Scientist: The target is a twin-arginine translocation signal domain-containing protein from Haloarcula.

Target sequence: MNRRTFLGGLAATGAVLLAGCSSSGGEGSPTDEQTPAEPSQSPVLEDTEFAVDDRTSGGERDEATVRFEAPRVVVEGVIWGRDGCKTATLLGSEYDRESNTLTVSVGTTDREGTEDQACTQAIVEIEYTATATFDAGLPSRVVVEHDHGDGPEQVADSEL

Starting minibinder sequence: QKKRIKEINIQIFIPKEFYTEEYKERARKRVEEGNKKGKDIELEIEEEEDEVAIKFKIKYEVN

The two are predicted to dock like this:
Amino acid sequence: MNRRTFLGGLAATGAVLLAGCSSSGGEGSPTDEQTPAEPSQSPVLEDTEFAVDDRTSGGERDEATVRFEAPRVVVEGVIWGRDGCKTATLLGSEYDRESNTLTVSVGTTDREGTEDQACTQAIVEIEYTATATFDAGLPSRVVVEHDHGDGPEQVADSEL
Amino acid sequence: QKKRIKEINIQIFIPKEFYTEEYKERARKRVEEGNKKGKDIELEIEEEEDEVAIKFKIKYEVN
């Protein structure tokens, strides 16, 4: 029985064999571990600005122009209002990562300060701009909806 | 019964590098699919220096 023989295996502390450790270890793991690949970075909608650019007498016109101008999508549209008290308002701006689709919903509402006024019985055409700014990438599809009070109707479906 | 024709105008501006043969085919198919659903769709394309305008004019009857 020899102590020397016992080398202290202790001394073997570890290290070593860890050589094998690889097998367990860190690196070893061939793994090195591969984290599962993350999905490609998706666009991130940061902000949507909305402005009414003009209101004029006209007809029941719905129009949308969509510009893909990284880092933004610019929607220039026309929505009609039932009477002279109407203006346009942004109902929502939603980006869906799974379909890579931006949906811009625009409606009409009474202008502030018209609560005590008689409204002209004429259709107004309301020009607006909605500008959606993205942090990374752009949506590949933009849907524009107009809601005149009876629920949204799609007025544009634009693909890049 | 009164018949009214509604017209929707869609204009899409894309960077010129996205205006590929695949893009043209998708635009054409969109016209075909809309016409099969009874809409009257016209497609017009205007190429500019750095971008392309794809224009759809869609006409349909409303009740």
């Amino acid at each position: 029985m020899n102590r020397r023989t016992f080398l202290g295996g202790l001394a073997a502390t570890g290290a070593v064999l860890l050589a094998g450790c690889s097998s367990s270890g860190g690196e070893g793991s061939p793994t090195d571990e591969q984290t599962p690949a993350e999905p490609s970075q998706s666009p991130v909608l940061e902000d949507t600005e909305f402005a009414v650019d003009d209101r004029t007498s006209g007809g029941e016109r719905d129009e949308a122009t969509v510009r893909f101008e990284a880092p933004r999508v610019v929607v220039e549209g026309v929505i009609w209002g039932r009477d002279g008290c109407k203006t346009a308002t942004l109902l929502g701006s939603e980006y869906d990562r799974e379909s890579n689709t931006l949906t811009v919903s625009v409606g009409t509402t009474d202008r502030e300060g018209t609560e005590d006024q008689a409204c002209t019985q004429a259709i107004v055409e309301i020009e607006y701009t909605a500008t959606a700014t993205f942090d990374a990438g752009l949506p590949s599809r933009v849907v524009v909806e107009h809601d005149h009070g009876d629920g949204p109707e799609q007025v544009a479906d634009s693909e890049l | 019964q009164k018949k009214r024709i509604k017209e929707i105008n869609i204009q899409i501006f894309i960077p010129k590098e996205f205006y590929t043969e695949e893009y043209k085919e998708r635009a054409r198919k969109r016209v075909e699919e809309g016409n099969k659903k009874g809409k009257d769709i016209e497609l017009e394309i205007e190429e500019e220096e750095d971008e392309v305008a794809i224009k759809f004019k869609i006409k349909y009857e409303v009740n």

Colleague: Every structure and every effect on binding here is computed, not measured.

Scientist: The first change is Q11→K. The binder's Q11, in strand 2, rests against target T65 and makes backbone hydrogen bonds with A64 and V66. What does lysine do?

Colleague: Predicted affinity rises, and this variant becomes the current lead. K11 keeps the contacts with target T65 and V66, though not the bond to A64. No new salt bridge explains the gain, but a positive charge may suit this acidic target.

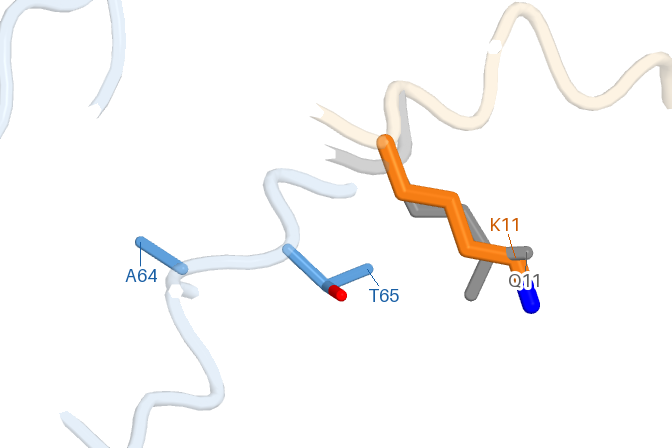
Q11→K beside target A64 and T65, with the old side chain gray, the new one orange and target residues blue. The close-ups each come from a single predicted structure, whose polar contacts are dashed; the text goes by what most predictions agree on, which may be fewer bonds.

Scientist: What about I8→F in strand 1, where isoleucine only grazes target Q154 and V155?

Colleague: It is predicted to be deleterious, so I8 stays. The ring lies against target D62 and V155, but a large nonpolar group may be a poor neighbor for the charged aspartate.

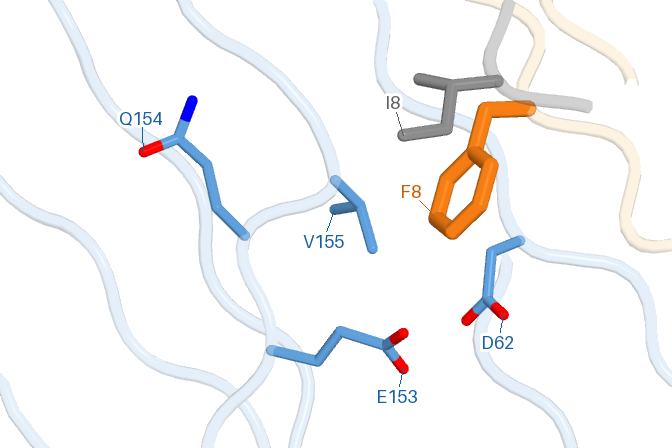
I8→F with target D62, E153, Q154 and V155.

Scientist: Next come K11→M, I12→R and R30→L together. K11 meets target T65 and V66, I12 nestles against target F68 and S158, and R30, in the binder's helix, hydrogen-bonds to the backbone of target D157.

Colleague: Predicted affinity falls sharply, and the lead is unchanged. The variant cannot be placed reliably on the target. Putting a charge beside target F68 or losing the helix's hydrogen bond could be responsible, but the effects cannot be separated.

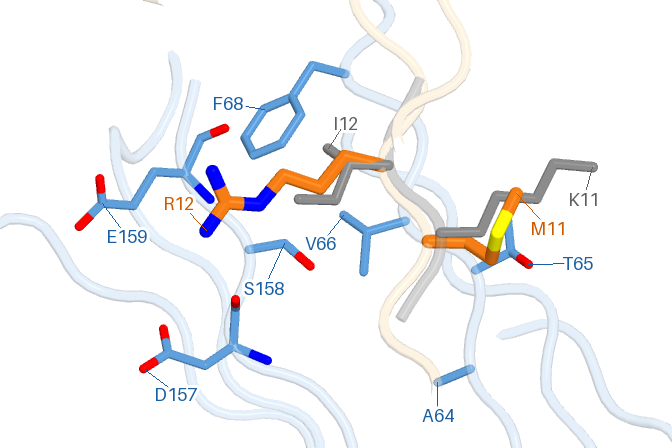
I12→R and K11→M overlaid on the lead's pose, near target T65, V66, F68 and S158.

Scientist: And N9→E? This loop asparagine just brushes target A64.

Colleague: That lowers predicted affinity, so N9 remains. E9 finds no stable partner. The contacts offer little explanation, although added negative charge may be unwelcome near an acidic surface.

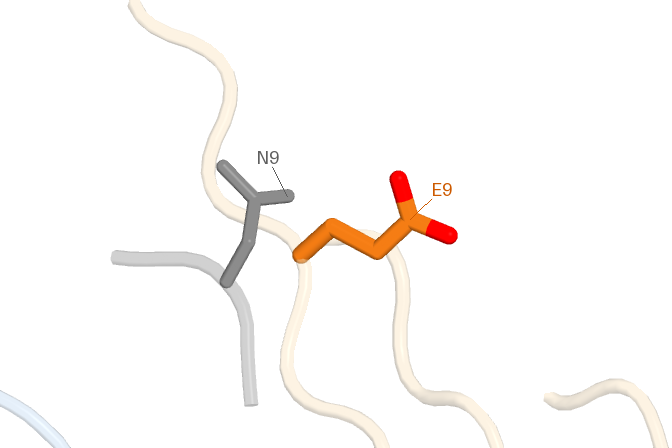
N9→E, with no target residue near enough to draw.

Scientist: How do F13→M, Y23→F and R26→N fare? In strand 2, F13 lies on target T65 and R67 and pairs its backbone with V66 and F68. In the helix, Y23 bonds to the backbone of target E159 and touches L160, while R26 forms a salt bridge with target E159 and bonds to L160's backbone.

Colleague: The set is predicted to be strongly deleterious and is dropped. No dependable binding arrangement emerges. It removes an aromatic ring and the groups that hold the target's C-terminal end, and any of those losses might matter.

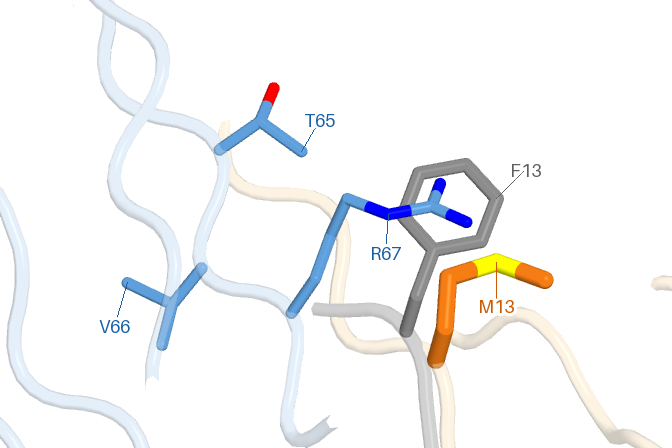
F13→M with target T65, V66 and R67.

Scientist: Suppose I12→M, Y23→F and R30→H are combined. The original residues meet target F68 and S158, E159 and L160, and D157, respectively.

Colleague: Predicted affinity drops steeply, so the lead stands. The binder's placement becomes uncertain. Phenylalanine lacks tyrosine's hydroxyl and histidine lacks arginine's reach, so these mild-looking changes may cost hydrogen bonds to the target backbone.

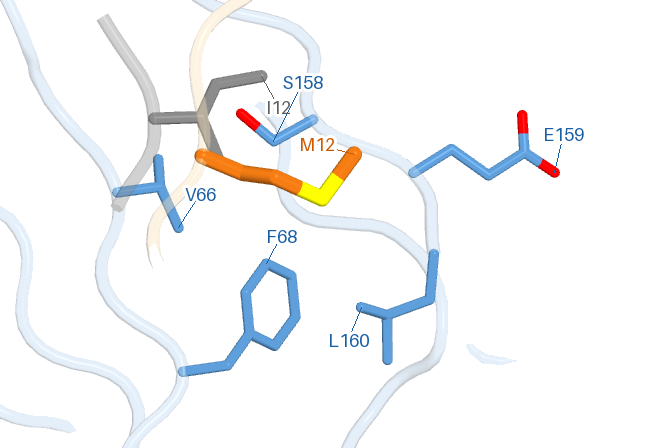
I12→M among target V66, F68, S158, E159 and L160.

Scientist: What of I8→R, F18→Y and I41→V? I8 skims target Q154 and V155, the loop residue F18 leans on target L160, and I41 in strand 3 has no lasting target contact.

Colleague: Predicted affinity rises greatly, and all three enter the current lead. R8 forms a salt bridge with target E153 and lies against V155. Y18 still meets target L160, and V41 stays off the interface. The salt bridge is a plausible cause, especially as phenylalanine at position 8 was unfavorable, but no variant isolates it.

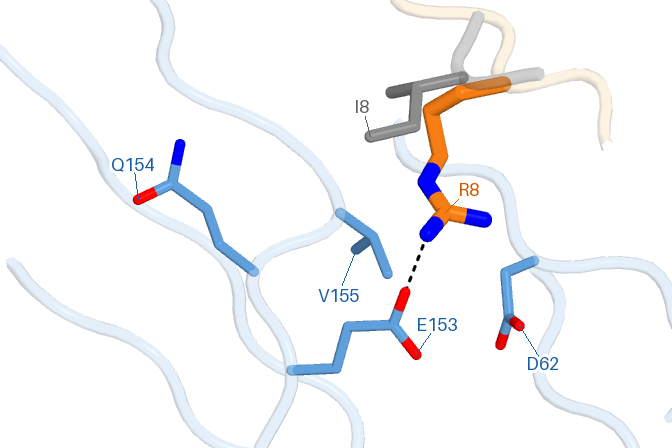
I8→R with target D62, E153, Q154 and V155.

Scientist: Does I45→V matter? That strand 3 isoleucine makes no persistent contact with the target.

Colleague: It is predicted to be neutral, and the lead keeps I45. Valine also stays clear of the target, and the fold presumably tolerates the smaller side chain.

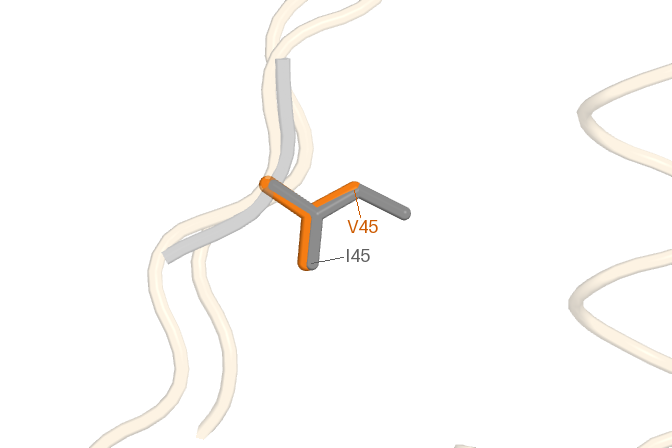
I45→V, with the earlier binder overlaid on the new pose and no target residue in drawing range.

Scientist: Now take K11→Y, I12→E and E51→V. K11 sits by target T65 and V66, and I12 by target F68 and S158. E51, in strand 4, pairs with target R67 but also lies near the like-charged E69.

Colleague: A large fall in predicted affinity rules this variant out. It has no trustworthy pose. A carboxylate probably fits poorly beside target F68, and valine cannot make the salt bridge to R67, though neither change is examined alone.

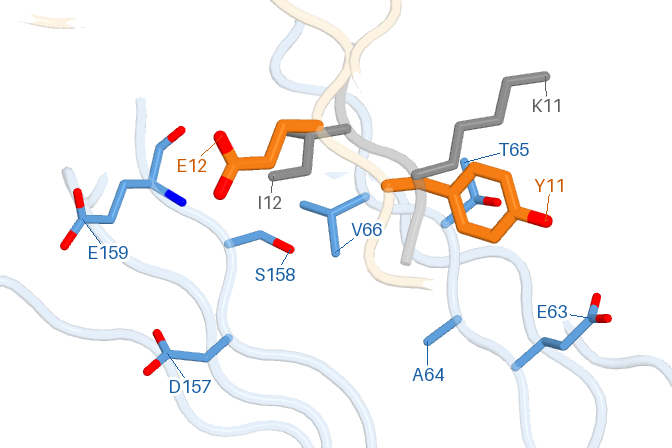
I12→E and K11→Y overlaid on the lead's pose, near target T65, V66 and S158.

Scientist: What happens with I10→P, in the loop before strand 2? The isoleucine rests on target A156.

Colleague: In this lead it is predicted to be highly deleterious and is not kept. P10 only grazes target A64 and V155, and the binder's N9 loses the contact it has in the lead with target E63. Proline restricts the backbone and, in this sequence, may hold the loop away from the target.

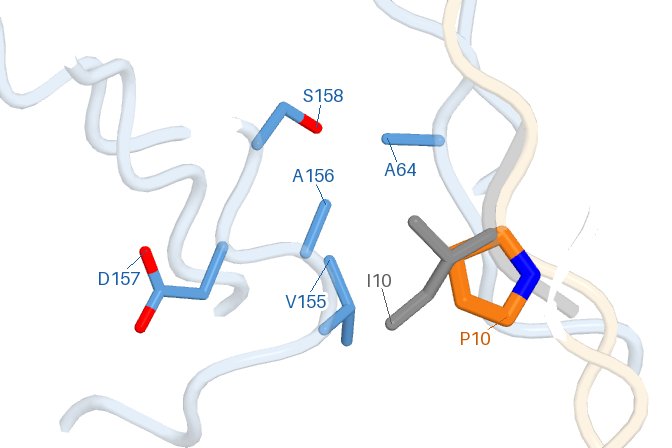
I10→P with target A64, V155, A156, D157 and S158.

Scientist: And Y18→D, replacing the ring that lies against target L160?

Colleague: Predicted affinity falls a long way, so Y18 stays. D18 still touches target L160, but a short, charged side chain probably covers leucine less well than either phenylalanine or tyrosine. A contact can persist while its chemistry worsens.

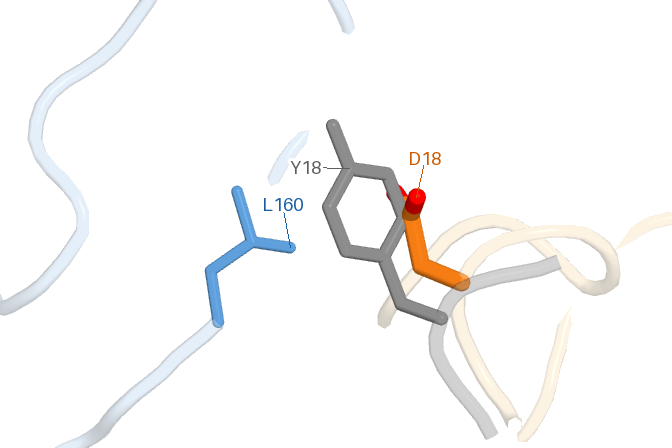
Y18→D beside target L160.

Scientist: Consider I10→N, I12→L and R30→L. I10 contacts target A156, I12 contacts target F68 and S158, and R30 bonds to target D157.

Colleague: Together they are predicted to be very deleterious, and none is retained. The binder shifts. N10 hydrogen-bonds to target S158 and the backbone of D157, L12 trades target F68 for V66, and L30 loses touch. The lead's salt bridge from K6 to target E153 also goes, as does R8's contact with target V155. The new bonds apparently cannot repay those losses.

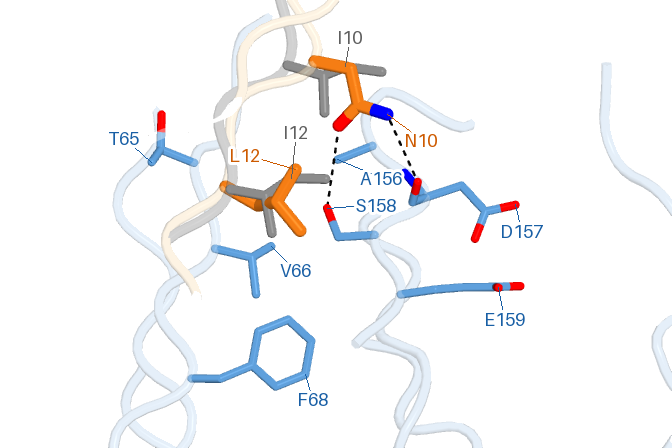
I10→N and I12→L near target V66, F68, A156, D157 and S158.

Scientist: What about K6→P, N9→D and K11→Y? K6 in strand 1 pairs with target E153, N9 touches target E63, and K11 meets target T65 and V66.

Colleague: Predicted affinity is much lower, and the lead holds. Y11 preserves the lysine's contacts and R8 gains a bond to the backbone of target D62, but P6 and D9 both disengage. Removing two positive charges and adding a negative one likely works against this acidic target, and proline may also disturb the strand.

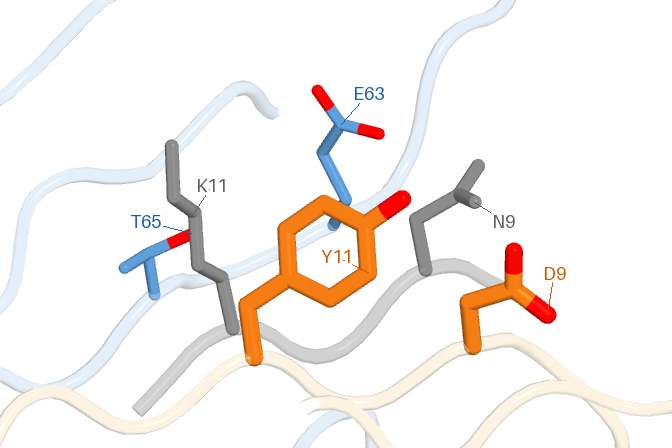
K11→Y and N9→D with target E63 and T65.

Scientist: How about F13→Y, Y18→K and E51→G? F13 runs along target T65 through F68, Y18 covers target L160, and E51 pairs with target R67.

Colleague: The variant is set aside after a steep fall in predicted affinity. Its position on the target is unresolved. Losing the ring at 18 and the salt bridge at 51 could both contribute, and glycine may loosen strand 4.

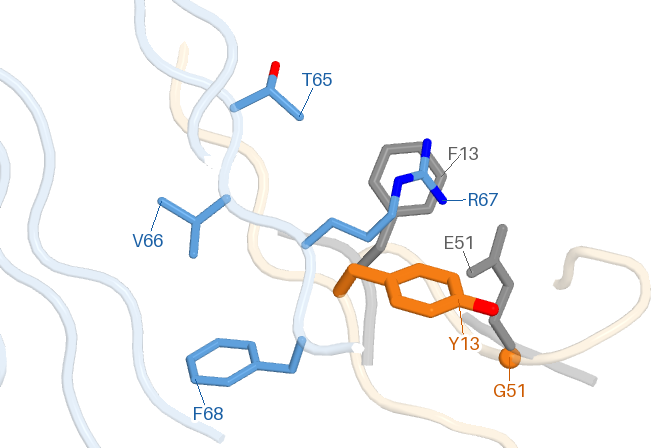
F13→Y and E51→G overlaid on the lead's pose, with target T65, V66, R67 and F68.

Scientist: Next, I10→P comes with N35→L in the helix and A53→L in strand 4. I10 rests on target A156, while the other two have no regular target contact.

Colleague: This combination is predicted to be beneficial and becomes the current lead. P10 now sits against target A156, and K11 regains its backbone bond to target A64. N9 loses its packing against target E63, and E51 is no longer close to target E69. Neither leucine engages the target. Since proline alone was strongly unfavorable, one or both may adjust the binder's fold so that it fits.

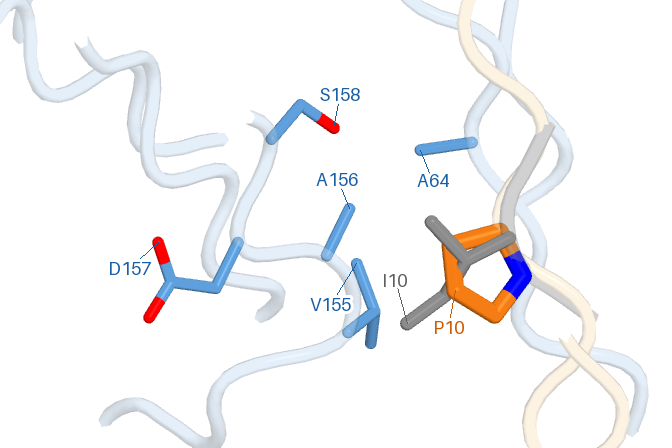
I10→P beside target A64, V155, A156, D157 and S158.

Scientist: From there, what do P10→V, Y23→I and R30→N do? P10 touches target A156, Y23 holds target E159 and L160, and R30 bonds to target D157.

Colleague: They cut predicted affinity heavily and are discarded. No convincing complex is modelled. Isoleucine has no hydroxyl and asparagine is much shorter than arginine, so the helix may lose its grip, though valine's share is unknown.

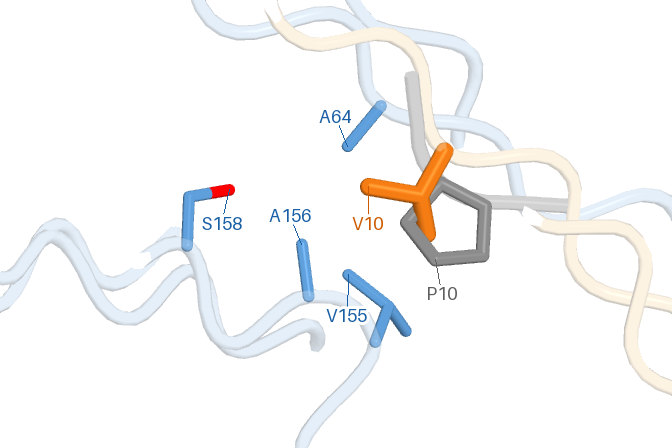
P10→V with target A64, V155, A156 and S158.

Scientist: And R26→L alone? The arginine makes a salt bridge with target E159 and a hydrogen bond to the backbone of L160.

Colleague: That is predicted to be severely deleterious, so R26 remains. L26 makes no stable contact, and the binder moves on the target. This single change suggests that the target's acidic end needs a long, positive hydrogen-bond donor here.

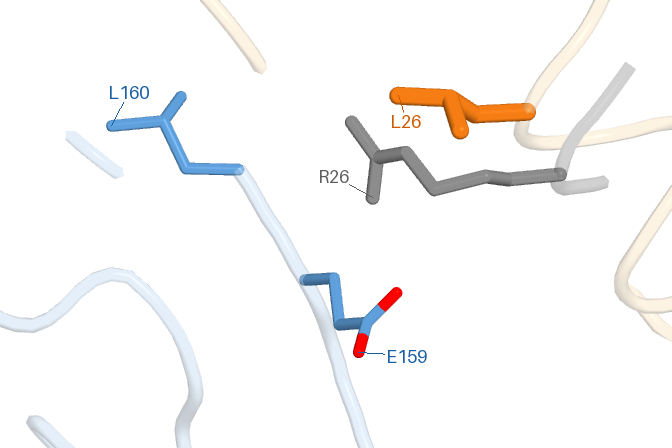
R26→L beside target E159 and L160.

Scientist: What follows from P10→I, Y18→K and R30→F? The current residues contact target A156, L160 and D157, respectively.

Colleague: Predicted affinity falls far below that of the lead, which stays. The binding geometry is unclear. Isoleucine served at position 10 in earlier leads, so suspicion leans toward the lost ring at 18 and the lost donor at 30, although position 10 depends on its context.

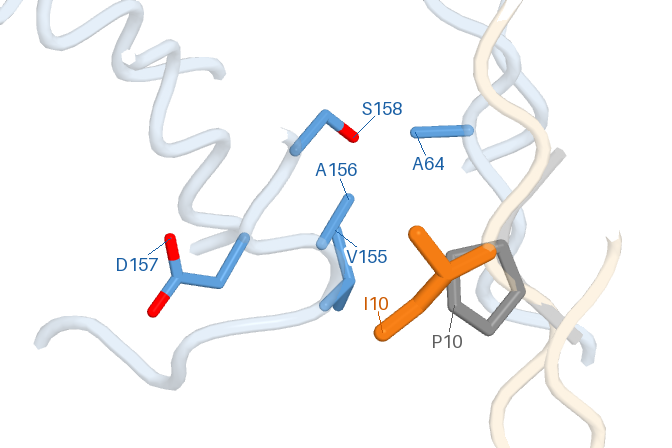
P10→I overlaid on the lead's pose, near target A64, V155, A156, D157 and S158.

Scientist: What about N9→R, F13→Y and I14→V? N9 lightly brushes target E63 and A64, F13 lines target T65 through F68, and I14 in strand 2 presses on target L160.

Colleague: These are predicted to be strongly deleterious and are not adopted. R9 hardly reaches target A64, while Y13 and V14 keep their predecessors' partners. The pose shifts, bringing R30 against target E159 and E51 back near target E69. That repulsion or poorer packing may contribute, but the contacts do not clearly explain so large a loss.

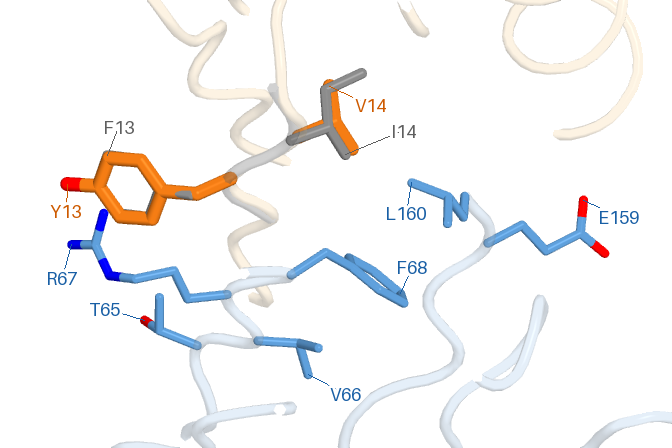
F13→Y and I14→V, with the earlier binder overlaid on the new pose, near target T65, R67, F68 and L160.

Scientist: Which design comes out best overall?

Colleague: The current lead, carrying I8→R, I10→P, Q11→K, F18→Y, N35→L, I41→V and A53→L. Its predicted affinity is far above the starting design's, and its interface is modelled with confidence.

Final sequence: QKKRIKERNPKIFIPKEYYTEEYKERARKRVEEGLKKGKDVELEIEEEEDEVLIKFKIKYEVN

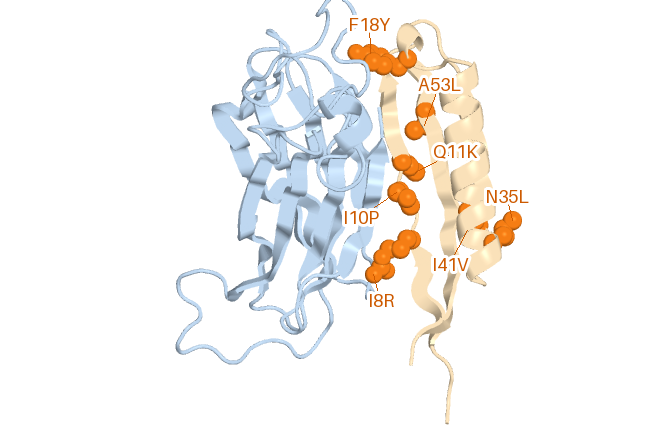
The final complex, with the target pale blue, the binder pale orange and side chains that differ from the start as orange spheres.

Scientist: So what does this target want from a binder?

Colleague: The predictions favor a strand that pairs with the backbone of target A64, V66 and F68 through binder positions 11 and 13, with lysine at 11 and nonpolar side chains at 12 to 14. Around the target's C-terminal end, they favor an aromatic ring at binder position 18 and arginine at 26. The binder's Y23 and R30 add hydrogen bonds there, although the evidence for them, as for 12 to 14, comes from combined changes. Complementary charges complete the interface, with binder K6 and R8 facing target E153 and binder E51 facing target R67.

The predictions disfavor acidic residues at binder positions 9 and 18, phenylalanine at 8 and, less certainly, any charge at 12 or the removal of the helix's hydrogen-bonding groups at 23 and 30. Proline at 10 is favored only in the variant that also brings leucines at 35 and 53, so it should be judged together with the fold that supports it.